Mutating a nanobody against a GRAM domain-containing protein from Gammaproteobacteria

Target sequence: MESQTIKSTVAAVQNGVARADGKLSLTVSDLSFVPYNTQLGLGPYSIPRGEITKVEKCLGKGGGIMPVTRDALRITLDGGKQFEFILANPEDWLALLTA

Starting nanobody, numbered sequentially along the chain: QVQLAETGGGLVQPGGARTLSCAASESISSFPLMGWYRQAPGKPRELVAEITSGGSTDYGDSLKGRFTISRDNAANTVNLQMNNLAPEDTALYYCNAERRDGGGFGEYWGQGTQVTVSS

In silico complex, binder last:
């Protein structure tokens, strides 16, 4: 095995009103999300770290219009594709992803 | 307030074995993910092992085969069996637990327990 997991966490990916819980894992090369329930149609995602152009805090919406938490990150890729993850301690993940 | 307490650290000779235990102030079944991390001086914190509430495990790449994580529901602990310890395993070992908390997630850490492998 060529990569060490630096950190993993329970997270939820959100896309509009849809969201799925899963495990978010970081290695030196990739950020990966594997949903716990594959029937929800969100993920898995494998994000090469070299394609990430921006990481910022955002609001978690819990599948509705109103925010339910401030503990979320938005990750922007080359070409403009974005992923949003609700997770604990987003500042720690922001630091890891921008280091 | 969730509290995690690590026990089992200390001084051990090379080649030795040690079991670390993490006791939780709430049922460990309430945490879909629990695990152990470690940090040696001057190095980043790294994943050692993690276990889901369903019993699935994952290990840091360099630790495979020497370390085993398990859940003990009767004792309400998550345990790390460490075998064939080397000086490179000297570190502060932390218990970690995570679950849903309101609209987001909570992440909880213990204070850490020191494992020192003499050279």
């Amino acid at each position: 095995m060529e990569s060490q997991t630096i950190k993993s966490t329970v997270a939820a990916v959100q896309n509009g009103v849809a969201r799925a819980d899963g495990k978010l894992s970081l290695t030196v090369s990739d950020l990966s999300f594997v949903p716990y329930n594959t029937q929800l149609g969100l993920g898995p995602y494998s994000i090469p770290r070299g394609e990430i152009t921006k990481v910022e805090k955002c609001l978690g919406k819990g599948g509705g219009i109103m925010p339910v938490t401030r503990d979320a990150l938005r990750i922007t890729l080359d070409g403009g594709k974005q992923f949003e993850f609700i997770l604990a301690n987003p500042e720690d993940w922001l630091a890891l992803l921008t280091a | 307030q969730v509290q995690l307490a690590e026990t089992g650290g200390g001084l051990v000779q090379p080649g030795g074995a040690r079991t670390l235990s993490c006791a939780a102030s709430e049922s460990i079944s309430s945490f879909p993910l629990m695990g152990w991390y470690r940090q040696a001086p001057g190095k980043p914190r790294e994943l050692v092992a993690e276990i889901t509430s369903g019993g699935s495990t994952d290990y840091g790449d360099s630790l495979k085969g020497r370390f085993t994580i398990s859940r003990d529901n009767a004792a309400n602990t998550v345990n790390l069996q460490m075998n064939n310890l080397a000086p490179e395993d000297t570190a502060l070992y932390y218990c970690n637990a995570e679950r849903r908390d309101g609209g987001g997630f909570g992440e909880y850490w213990g204070q850490g327990t020191q494992v020192t492998v003499s050279s």

All structures and binding outcomes here come from computation, not measurement.

1. For R100K, computed binding is much weaker than for the template, meaning the best design so far, which at this step is the starting nanobody. R100 in CDR3 forms a salt bridge with target D21, despite lying near the positive target R19. Lysine keeps the charge, yet the mutant cannot be placed reliably on the target. Arginine's reach and flat guanidinium group may matter as well as its charge.

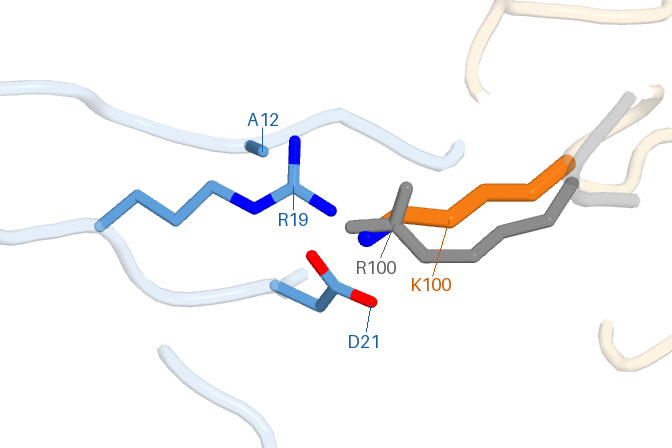
R100K laid onto the earlier design's pose near target A12, R19 and D21, with the old side chain gray, the new one orange and target residues blue. The close-ups each come from a single predicted structure, whose polar contacts are dashed; a bond that most other predictions lack is treated as absent in the text.

2. The R100H mutant is predicted to be strongly affinity-reducing, and its binding mode is uncertain. Histidine is shorter than arginine and mostly uncharged at neutral pH, so it is probably a poor partner for target D21. The template keeps R100.

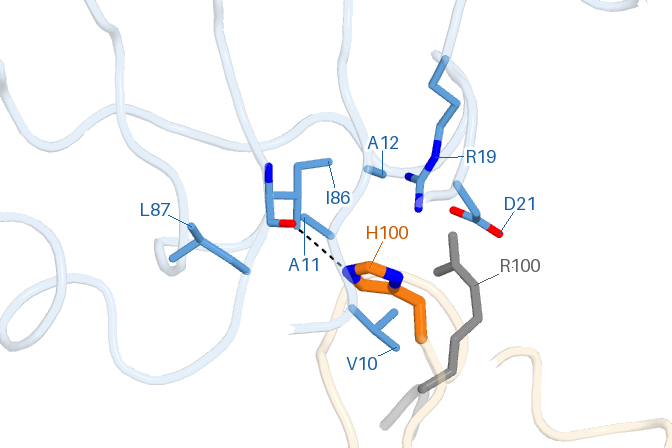
R100H with surrounding target residues, including A12, R19 and D21.

3. Our calculations indicate that G104E disfavors complex formation. G104 in CDR3 only grazes target T69 and I86. Glutamate rests against T69, and nanobody D58 gains a hydrogen bond to target T5, but the new carboxylate sits near target D71. Repulsion between the two acids may outweigh the gains, and the mutation is dropped.

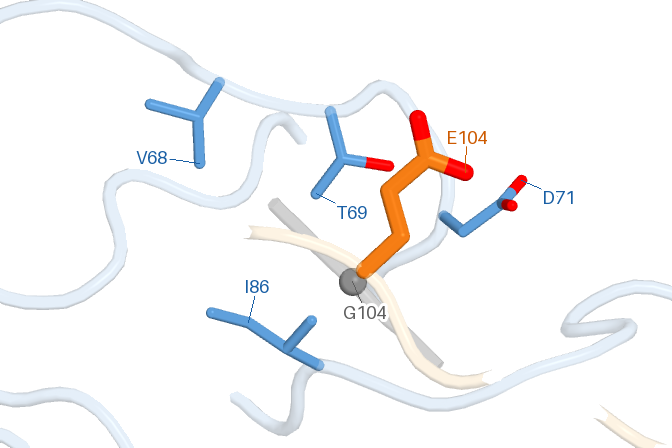
G104E beside target V68, T69, D71 and I86.

4. Here S56R is examined, and predicted binding is essentially unaffected. Neither serine nor arginine at this CDR2 position holds a lasting contact with the target, which likely explains the tolerance. Elsewhere, nanobody E46 comes against target Q4, while nanobody D61 loses its backbone hydrogen bond to that residue. The template stays the same.

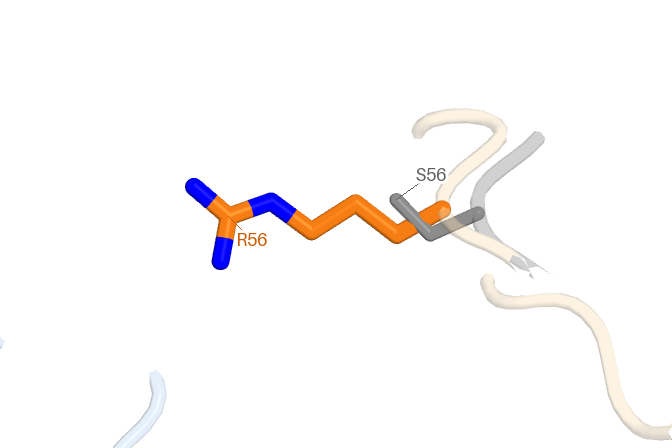
S56R, with no target residue close enough to be drawn.

5. After E107D, the modelled interface is less stable. E107 in CDR3 makes a salt bridge with target K7 and a hydrogen bond to N89, while lying near the acidic D92. Aspartate, one methylene shorter, keeps only the hydrogen bond. Losing the K7 pairing seems to cost more than is recovered by escaping D92 or by a new contact between nanobody L33 and target K23. E107 is retained.

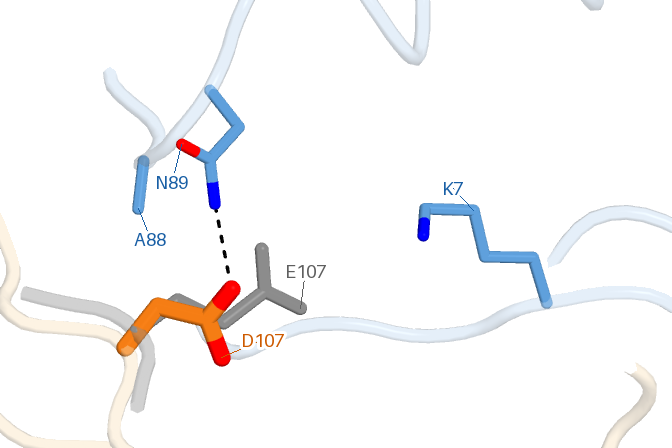
E107D with target K7, A88 and N89.

6. For G103L+E107N, predicted affinity declines from the template. G103 in CDR3 just brushes target V68, T69 and I86, whereas leucine leans on V68 and makes a backbone hydrogen bond to R19. Asparagine at 107, however, loses the bonds to target K7 and N89. By analogy with step 5, that loss may be responsible, although the mutations are not tested separately. Neither is kept.

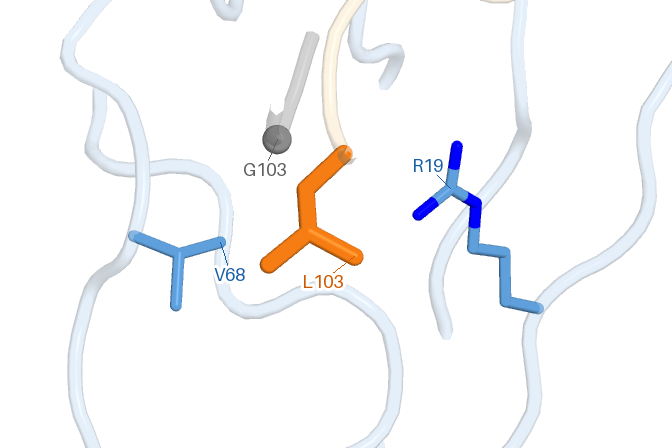
G103L beside target R19 and V68.

7. Computed binding for E98D+G103Y is much tighter. E98 in CDR3 hydrogen bonds to target T9 and the backbone of V10; aspartate gives up those bonds in this model but lies against both residues. Tyrosine at 103 covers target V68, offering nonpolar surface that glycine lacks. Nanobody L33 adds contacts with target S8 and K23, and nanobody D58 bonds to target T5, while nanobody D61 lets go of target Q4. The gain cannot be assigned to either mutation alone, and both enter the template.

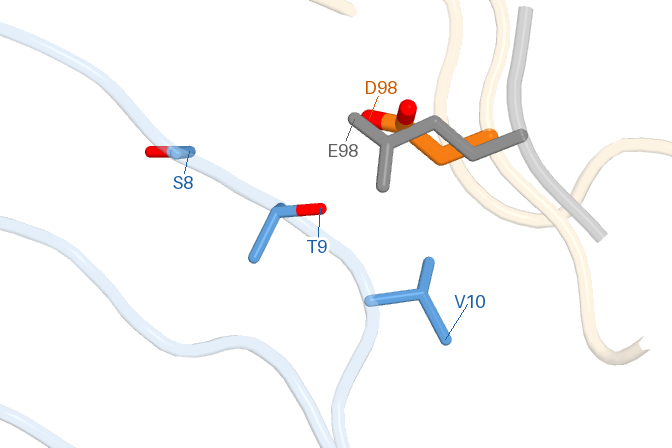
E98D beside target S8, T9 and V10.

8. The L33I+Y103E mutant is classed as affinity-reducing in the predictions. In CDR1, L33 touches target S8, T9 and K23, and isoleucine exchanges S8 for V10. Glutamate at 103 still meets target V68 and adds a salt bridge with R19. These contacts do not explain the decline, though losing the aromatic ring or adding a β-branched side chain could contribute. The template is unchanged.

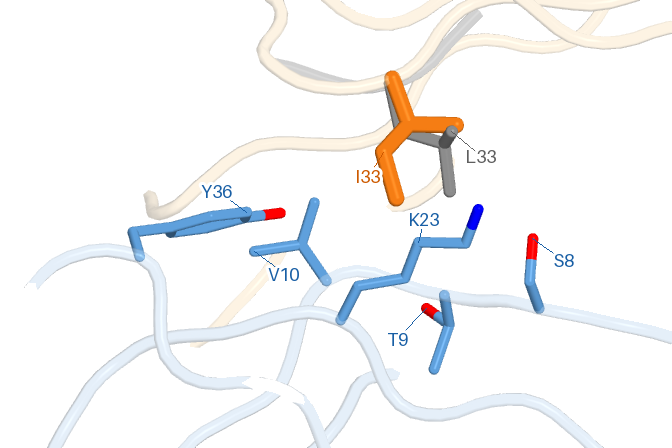
L33I with target S8, T9, V10, K23 and Y36.

9. Our calculations indicate that Y59L+F105L strongly disfavors complex formation, and no dependable binding mode emerges. Y59 in CDR2 has no persistent target contact, but F105 in CDR3 sits in a nonpolar patch of target V10, A11, A12, I86, L87 and A88. Leucine may be too small to fill it, although a structural cost of Y59L cannot be excluded. Both mutations are discarded.

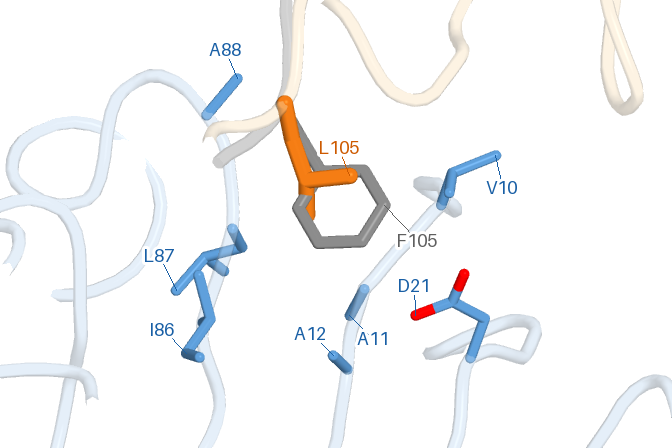
F105L among target V10, A11, A12, D21, I86, L87 and A88.

10. With R100Q+G104F, predicted binding is greatly diminished, and the nanobody's placement becomes unclear. Neutral glutamine cannot reproduce the salt bridge from R100 to target D21. Phenylalanine adds bulk where G104 only skims target I86, and may restrict the loop. Either change could be costly, and neither is carried forward.

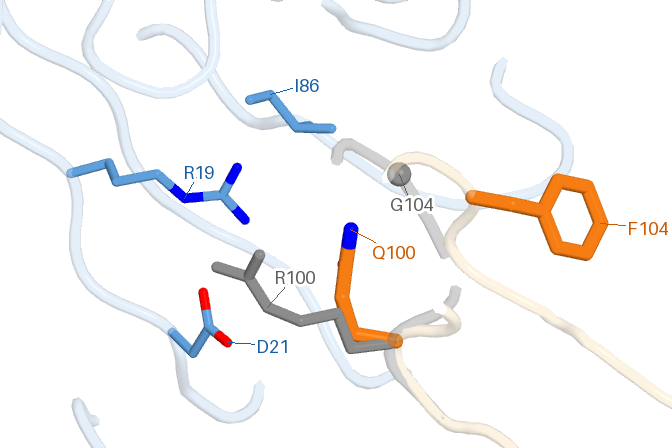
R100Q+G104F laid onto the earlier design's pose, with target R19, D21 and I86.

11. After E50T, the interface is expected to be far less stable, and no convincing complex is found. E50 in CDR2 both hydrogen bonds to target S8 and forms a salt bridge with K23. Threonine is short and neutral, so it presumably cannot serve both partners. The template keeps E50.

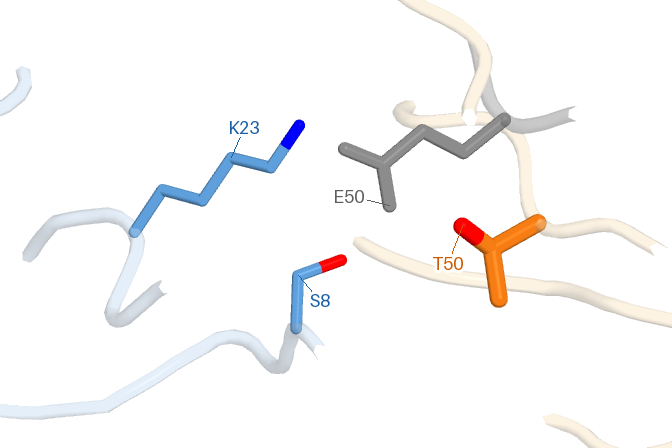
E50T with target S8 and K23.

12. For P32L, predicted affinity improves over the template. P32 in CDR1 touches target V10 and Y36, while leucine keeps only V10. Other changes appear in the framework: nanobody E46 meets target Q4, and the backbone of nanobody L47 hydrogen bonds to target Q4 and T5. Meanwhile, nanobody L33, D58 and F105 lose their links to target S8, T5 and L87, respectively. Removing the rigid proline may let the nanobody settle differently, since the local contacts alone do not account for the gain. P32L joins the template.

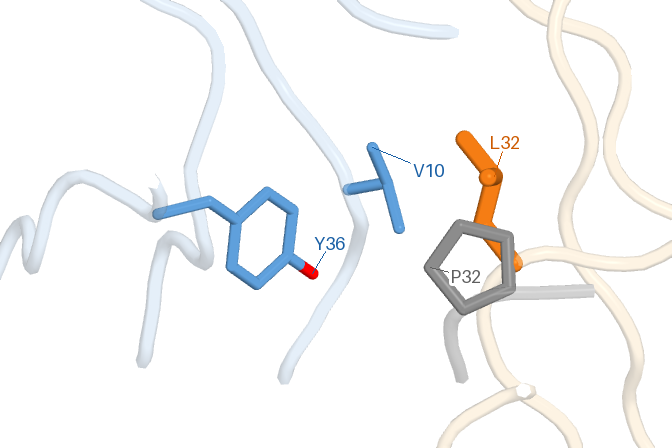
P32L beside target V10 and Y36.

13. Computed binding for L33P+Y103E is much weaker, with no trustworthy placement on the target. In the current template, L33 lies against target T9 and V10, and Y103 covers V68 and makes a backbone hydrogen bond to R19. Y103E gave a milder decline alongside isoleucine in step 8, on the previous template. That points tentatively to proline, which could distort the backbone at 33. The pair is rejected.

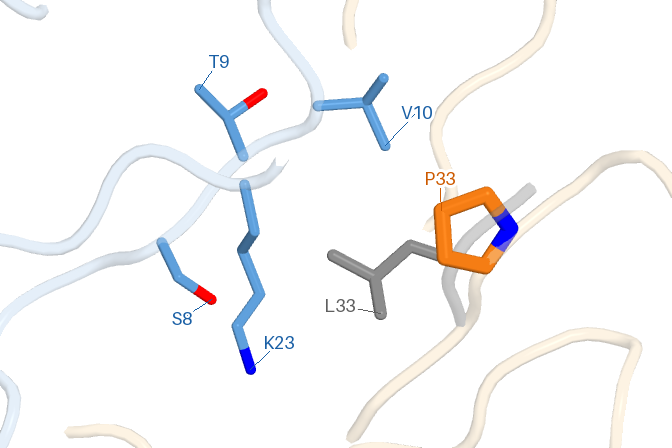
L33P laid onto the earlier design's pose, with target S8, T9, V10 and K23.

14. The L33S+G106M mutant is predicted to be strongly affinity-reducing. Small, polar serine loses the contact of L33 with target T9 and hardly reaches V10. Methionine at 106 in CDR3 only grazes target A88, as glycine does, and framework Y37 loses contact with target K7. Lost packing at 33 is a likely cause, but methionine could also strain CDR3. The template stands.

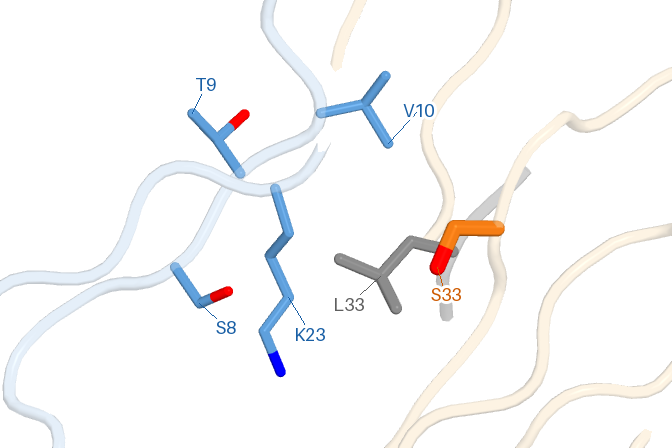
L33S with target S8, T9, V10 and K23.

15. Our calculations indicate that D98F is roughly neutral toward complex formation. In this template, D98 hydrogen bonds to target T9 and touches V10. Phenylalanine presses against both without the hydrogen bond, while nanobody L33 loses contact with T9. Nonpolar packing appears able to stand in for the polar interaction here, but with no clear advantage, D98 stays.

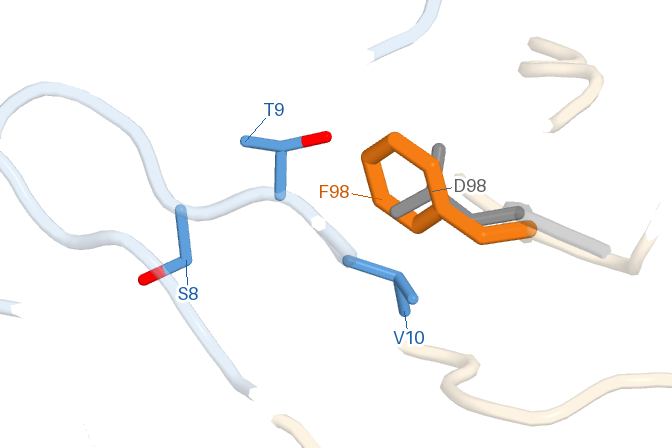
D98F beside target S8, T9 and V10.

16. Here R100Y+Y103W is examined, and modelled binding is sharply diminished. Tyrosine at 100 loses the salt bridge with target D21 and finds no stable replacement. Tryptophan at 103 meets target P67 instead of V68 and R19. The result fits the earlier losses of R100, though the larger ring at 103 may contribute. Neither mutation is adopted.

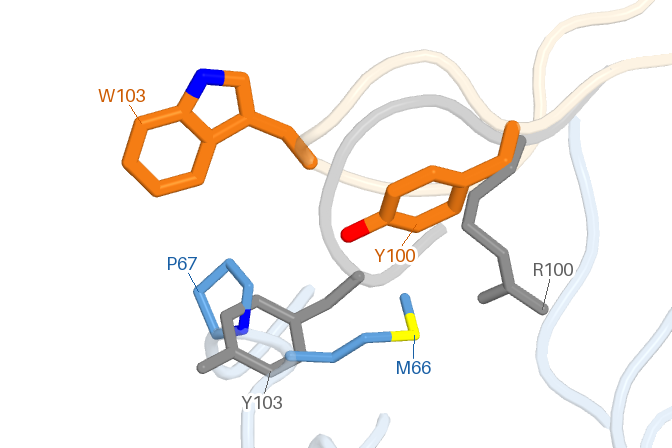
R100Y+Y103W with target M66 and P67, the old nanobody laid onto the new pose.

17. After L33G+R100F, the predicted interface is far less stable, and the binding mode is unresolved. Glycine removes the side chain that meets target T9 and V10, and phenylalanine offers no charge to target D21. Both losses probably matter, but this step cannot separate them. The template is retained.

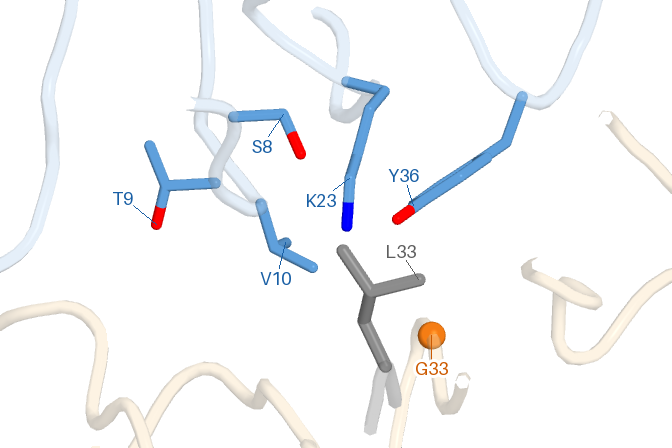
L33G with target S8, T9, V10, K23 and Y36.

The best design overall is the template from step 12, carrying P32L+E98D+G103Y. It has a confidently modelled interface and is predicted to bind much more tightly than the starting nanobody.

Final sequence: QVQLAETGGGLVQPGGARTLSCAASESISSFLLMGWYRQAPGKPRELVAEITSGGSTDYGDSLKGRFTISRDNAANTVNLQMNNLAPEDTALYYCNADRRDGYGFGEYWGQGTQVTVSS

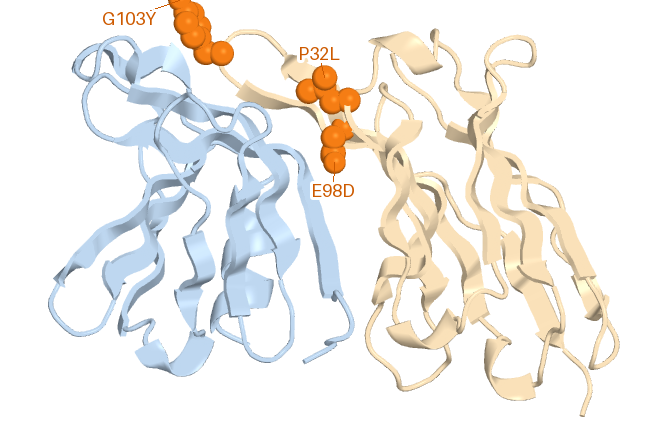
The whole final complex, with the target pale blue, the nanobody pale orange and the side chains that differ from the start as orange spheres.

Against this target, the predictions favor a nanobody with charged side chains long enough to reach their partners: R100 for target D21, E50 for target S8 and K23, and E107 for target K7 and N89. Single mutations support all three, and at 100 and 107 even keeping the charge is not enough. Nanobody D58 also pairs with target K23, and framework Y37 and L47 bond along the target's Q4 to S8 stretch, though none of these is mutated.

The predictions also favor nonpolar cover around target V10, from L32, L33 and the ring of F105, which extends to target A11, A12 and I86. Y103 covers target V68. Leucine is preferred to proline at 32, while the evidence for 33, 103 and 105 comes only from paired mutations. Position 98 accepts aspartate or phenylalanine, and 56 tolerates arginine. The changes to avoid are replacing R100, shortening E50 or E107, putting an acid at 104 near target D71 and, less certainly, shrinking F105 or placing a small residue or proline at 33.